Biochemist: The target is a bacterial DNA-binding ATP-dependent protease La, possibly just one domain. How does the starting minibinder sit on it?

Target: MNPERSERIEIPVLPLRDVVVYPHMVIPLFVGREKSIRCLEAAMDHDKKIMLVAQKEASTDEPGVNDLFTVGTVASILQMLKLPDGTVKVLVEGLQRARISALSDNGEHFSAKAEYLESPTIDEREQEVLVRTAISQFEGYIKLNKKIHQKC

Starting design: SRALKLKALAPLIKAQEKVSRQILKEYRKMKEDGDDTNIFENPKLKKLFDKHEKLQKLIIKMIKMIIKNEGSKKDVKKIMKEMEKIVNQ

A model of the two together, with the target as the first chain:
């Protein structure tokens, strides 16, 4: 197929530590890292869309491009509140899963070229779809980091 | 077993989805009423955000146990008991 016909987007990326966000999920997030706050501000100045992507290690304070998973959820910012201490509370609604094809870091925030992932087939139960989505979000990373049958 | 954990994950996710729908409903009601006050200090939303966060922690714990092939039947029962406590608040 012609790649120009794919549903490609460019979108700010918000790294998440131990948070999983599904389509249609509404979740409050508390953001303290300056790079992440700039990501939110960039999104608010445009179309209020961000891509939520988990960090490979929740404890990484300053993730680089290689510290993020490549599948995440495009979300809409419903409301953002800057607190006096400089942290940000934001309410987001997950819209659709997407895969990152190119991840960049301009020093201000992460940005990605991404492709939307299609919804599962209609013959699957909604419950099983959600379970598979949750597991696949983490499983890809675990298998990648376990290239060898090392003992844990 | 892995099958037990997979079966237990579904009701956890369903409980969290219900809380998400309640959050969205209350948020939209505030917007319809022209209420521009701080949603994060709204007592009803604050309670829902707390439930959502607690359920998220249980879901992630279960997923990590599934992926790492860890956790006993007792561990799963503890998570499910905690889920019921959260839902019944």

Structural biologist: Two binder helices lie across target strand residues M25 to P28 and the target helix bearing L130, I135 and F138. The loop between them reaches target Q79, L81 and L91. All structures and binding outcomes here are computed predictions, not measurements.

Biochemist: What does the replacement F40->L do in the first round?

Structural biologist: Predicted affinity decreases. In the binder's loop, F40 rests against target L81, K89, V90 and L91. Leucine keeps K89 and reaches L83 but loses the others, suggesting it covers these strands less well. The starting design remains the running best.

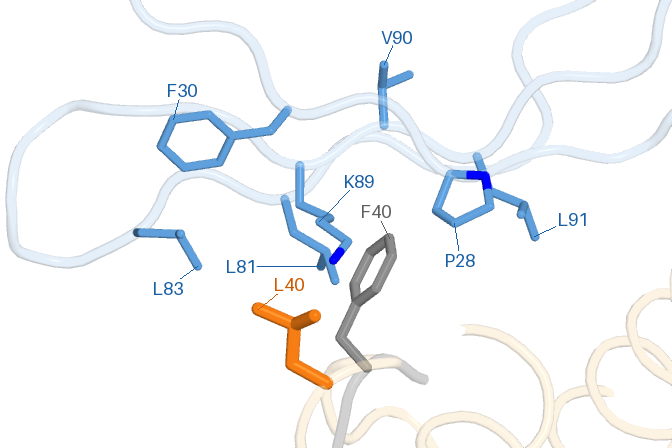
F40->L, with the old side chain gray, the new one orange, and target residues including L81, K89 and L91 blue. Each close-up shows one of several predicted models, with close polar atoms joined by dashes; a bond that most other predictions lack is treated as absent in the text.

Biochemist: And A10->P + I63->M?

Structural biologist: The pair is predicted to be tolerated, without a gain, and is not kept. Position 10, in the binder's first helix, trades target Q127 for V131. In the second helix, methionine meets target A134 and F138 just as isoleucine does.

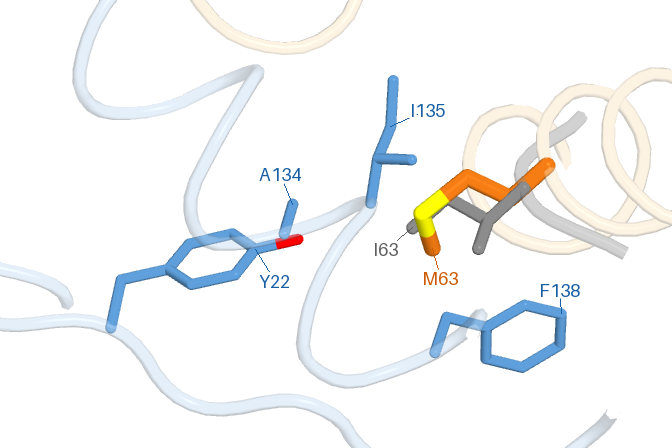
I63->M beside target A134, I135 and F138.

Biochemist: What about L6->F + F40->M?

Structural biologist: That is predicted to be damaging. F6, in the first helix, makes fuller contact with target V131 and I135, but M40 gives up target L81, V90 and L91 while gaining F30. Losing the loop's ring again is the likelier cause, though neither change is isolated.

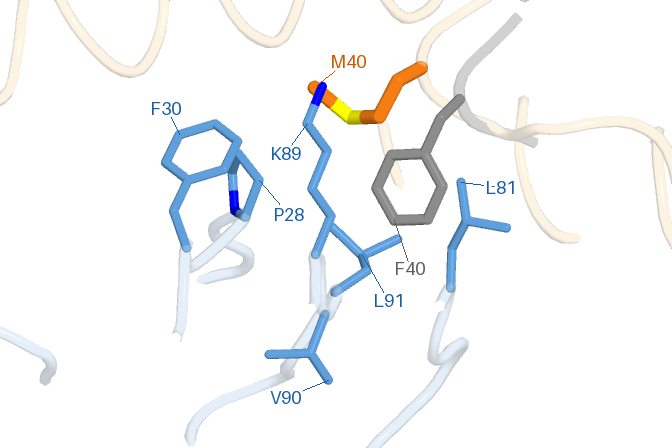
F40->M among target F30, L81, K89 and L91.

Biochemist: How does I60->Y fare?

Structural biologist: Predicted affinity increases, making this the running best. In the second helix, isoleucine touches target loop residues D18, V19 and V20. Tyrosine keeps D18 and exchanges the valines for target F138, so contact between aromatic rings may explain the gain.

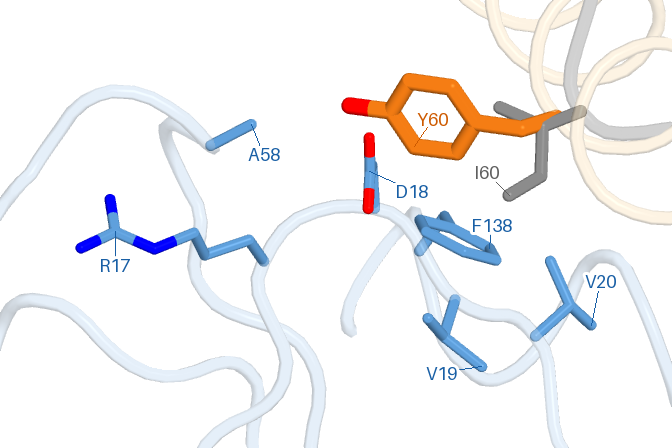
I60->Y with target D18, V19, V20 and F138.

Biochemist: On that background, what comes of Q16->F + E17->I?

Structural biologist: Predicted affinity decreases sharply. In the first helix, Q16 lies against target M25, and E17 grazes target L130. The variant cannot be placed reliably, so there are no new contacts to explain the drop.

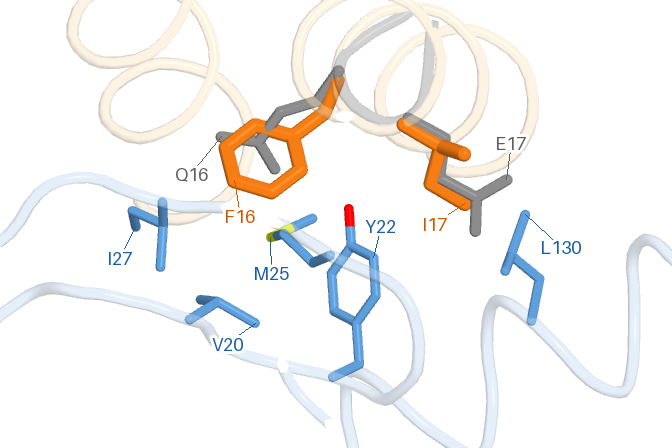
Q16->F + E17->I laid onto the earlier pose, near target Y22, M25 and L130.

Biochemist: And E17->F alone?

Structural biologist: It is predicted to be advantageous and joins Y60 in the running best. Where glutamate hardly reaches the target, phenylalanine settles against target Y22, M25 and L130. This largely nonpolar patch probably suits a ring better than a charge.

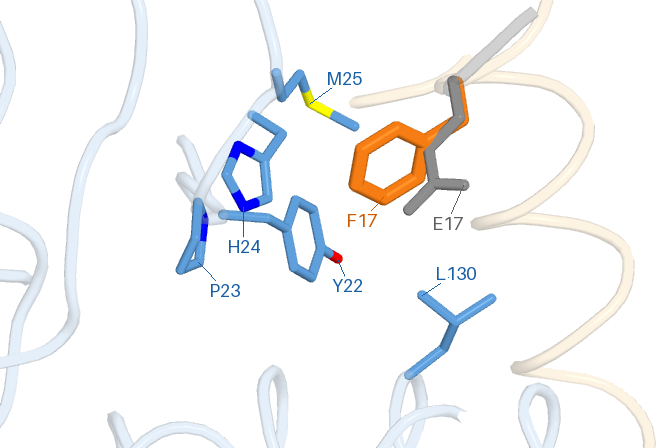
E17->F beside target Y22, M25 and L130.

Biochemist: What happens with K7->L + L24->D?

Structural biologist: Predicted affinity decreases. Both sit in the first helix, where position 7 only brushes target Q127 either way. Position 24 still meets target V26, but pressing a carboxylate against valine plausibly carries a desolvation cost. K7->L could also contribute.

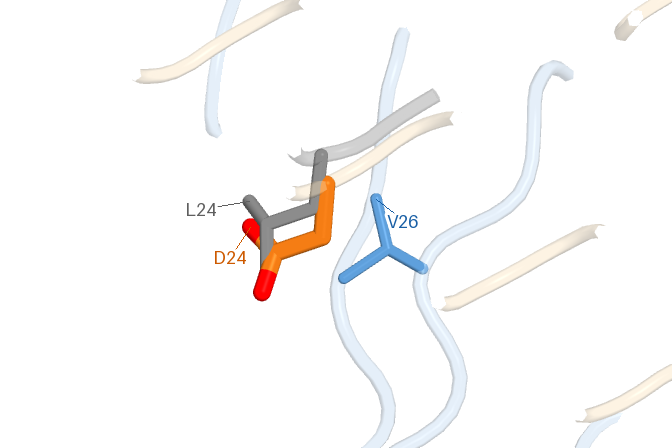
L24->D next to target V26.

Biochemist: How about Y27->F + N38->R?

Structural biologist: Together they increase predicted affinity, and both are carried forward. F27, in the first helix, stays against target L78 and L91 but lacks tyrosine's hydrogen bond to the L78 backbone. In the loop, N38 skims target L81, whereas R38 has no lasting partner. Nearby, binder D36 gains hydrogen bonds to target Q79, so the loop may sit better, but neither replacement can take sole credit.

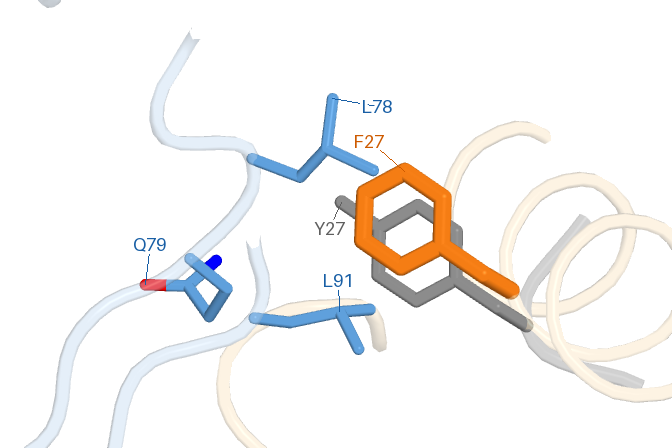
Y27->F with target L78, Q79 and L91.

Biochemist: What does R2->Y + F27->Y give?

Structural biologist: This round is predicted to be damaging. Binder position 2 has no stable target contact either way. Y27 restores the hydrogen bond to target L78, yet binder Y60 loses target F138 and binder I63 loses target I135. That fits a preference for phenylalanine at 27, although both comparisons include a second change.

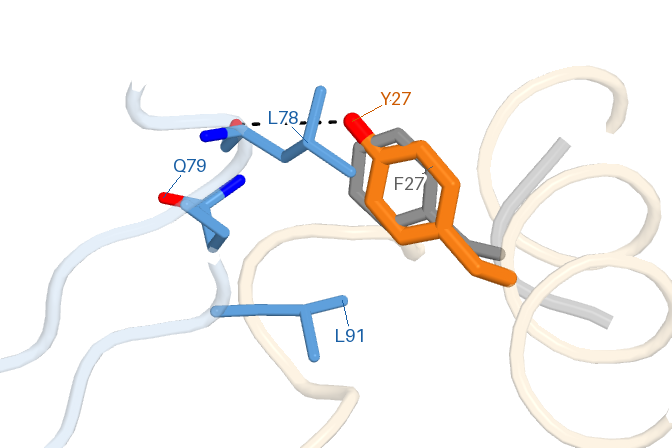
F27->Y with target L78, Q79 and L91.

Biochemist: And A10->L?

Structural biologist: Predicted affinity is essentially unchanged, so alanine stays. Leucine retains target Q127 and adds L130, but binder K14 loses L130 and binder L9 loses target V131. The gains and losses may cancel.

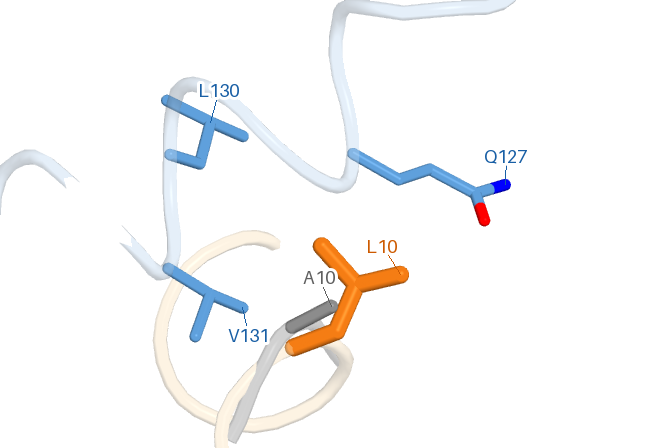
A10->L near target Q127, L130 and V131.

Biochemist: What is the effect of I66->Y?

Structural biologist: It decreases predicted affinity. Either side chain contacts target I135 from the second helix, but with tyrosine the first helix's contacts rearrange, and binder I13 loses target Y22. The bulkier ring may disturb how the helices sit.

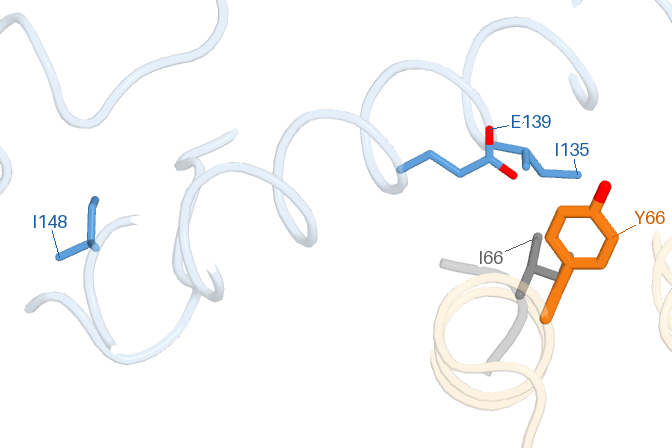
I66->Y beside target I135, E139 and I148.

Biochemist: How does F27->H + F40->D turn out?

Structural biologist: It is predicted to be severely damaging, and the binder shifts. H27 hydrogen-bonds to target Q79 but leaves L78. D40 forms a salt bridge with target K89 but leaves Q79 and V90, and binder D36 loses its bonds to Q79. The new polar pairings apparently cannot make up for the lost packing.

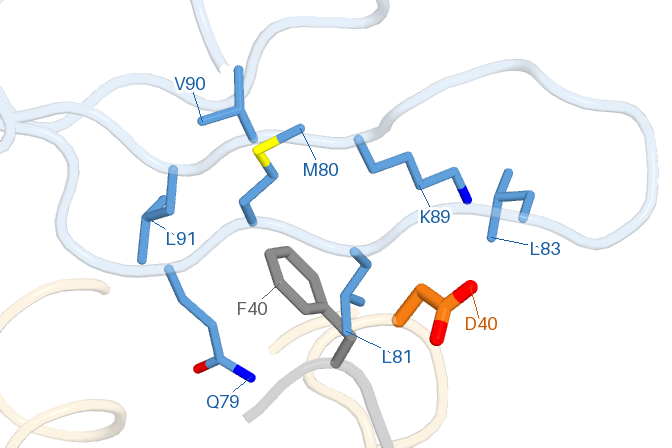
F40->D among target Q79, L81, K89 and V90.

Biochemist: What about I13->K?

Structural biologist: Predicted affinity decreases steeply. From the first helix, I13 nestles against target Y22 and L130, while lysine keeps only L130. A charge is probably costly in this nonpolar patch, which binder F17 also uses.

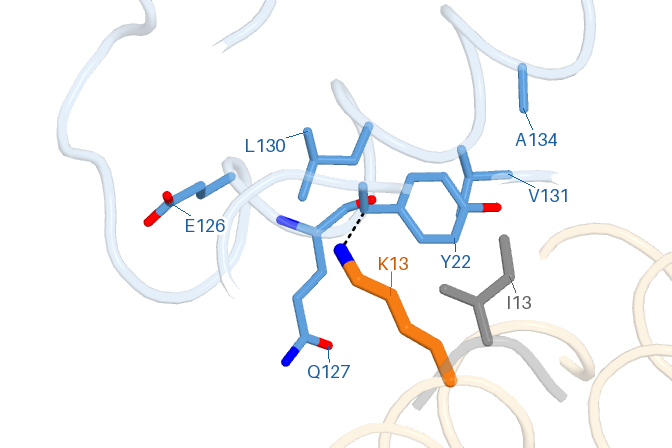
I13->K near target Y22, L130 and V131.

Biochemist: And L24->I + F40->I?

Structural biologist: The combination is predicted to be highly damaging. In the running best, L24 touches target V26 and F40 spans target Q79, L81, K89 and V90. No dependable placement emerges for the variant, so the cause is unclear, though it echoes the other rounds that remove F40.

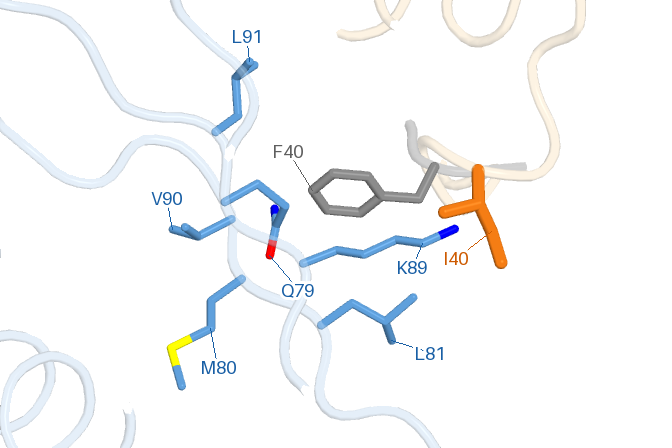
F40->I laid onto the earlier pose, among target Q79, L81, K89 and V90.

Biochemist: What does I63->V do?

Structural biologist: It brings a large decrease in predicted affinity. I63 bridges target V20, I135 and F138, whereas valine, one carbon smaller, reaches only F138. The binder moves, and its I13 loses target Y22 and L130, suggesting that side-chain reach at 63 helps seat both helices.

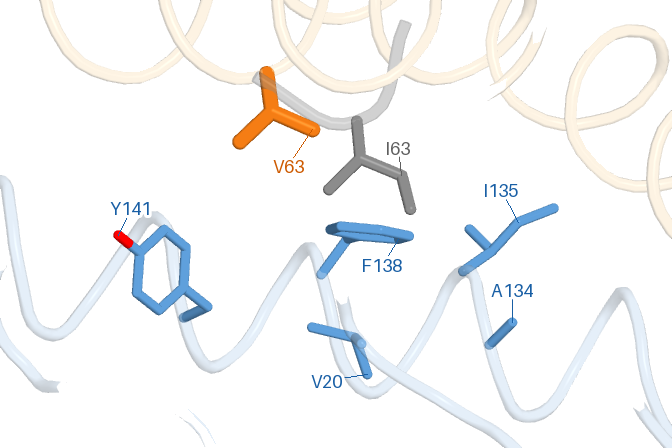
I63->V with target V20, I135 and F138.

Biochemist: And L6->R?

Structural biologist: That is predicted to be damaging. Leucine only grazes target V131, while arginine lies against target I135. Farther away, binder H52 loses its hydrogen bond to the target V26 backbone and its contact with P28, so the cost may be indirect.

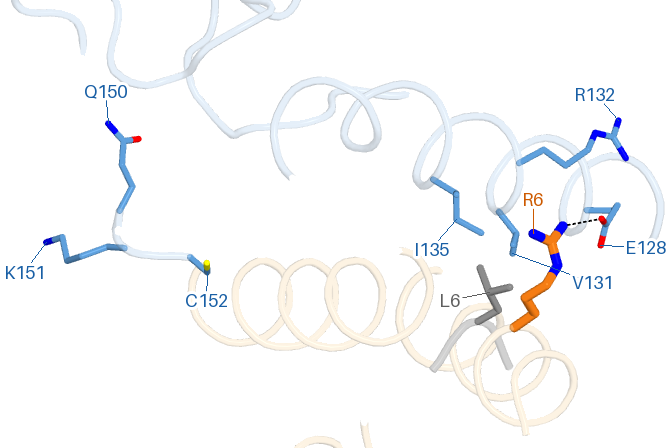
L6->R near target V131, R132 and I135.

Biochemist: Which design comes out best overall?

Structural biologist: The one carrying E17->F + Y27->F + N38->R + I60->Y. Its predicted affinity is far above the starting design's, and its interface is modelled with confidence.

Final design: SRALKLKALAPLIKAQFKVSRQILKEFRKMKEDGDDTRIFENPKLKKLFDKHEKLQKLIYKMIKMIIKNEGSKKDVKKIMKEMEKIVNQ

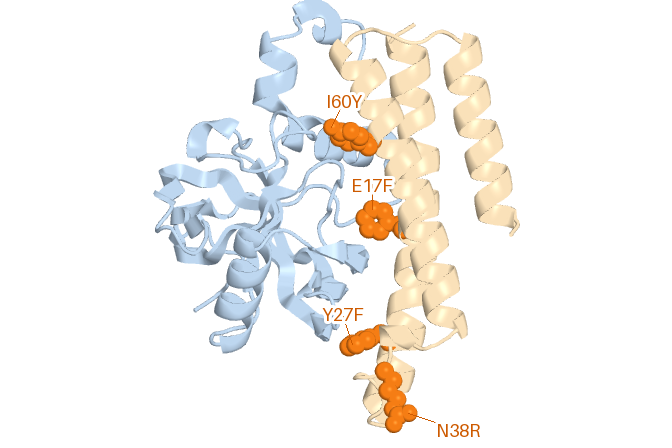
The final complex, with the target pale blue, the binder pale orange, and the side chains that differ from the start as orange spheres.

Biochemist: So what does this target want from a binder?

Structural biologist: The predictions favor well-fitted nonpolar and aromatic side chains in three areas. Binder I13 and F17 cover the patch around target Y22, M25 and L130. Binder F40, probably helped by F27, covers the strands bearing target L78, L81 and L91. Binder Y60, I63 and I66 engage the helix bearing target I135 and F138, with methionine apparently acceptable at 63. Alongside these, binder S20, D36, H52 and Q56 hydrogen-bond to the target, though no round tests them directly.

The predictions disfavor removing the ring at 40, shortening 63, putting tyrosine at 66, and placing a positive charge at 6 or 13 or, less certainly, a negative one at 24. They also argue against giving up broad packing to gain a hydrogen bond or salt bridge.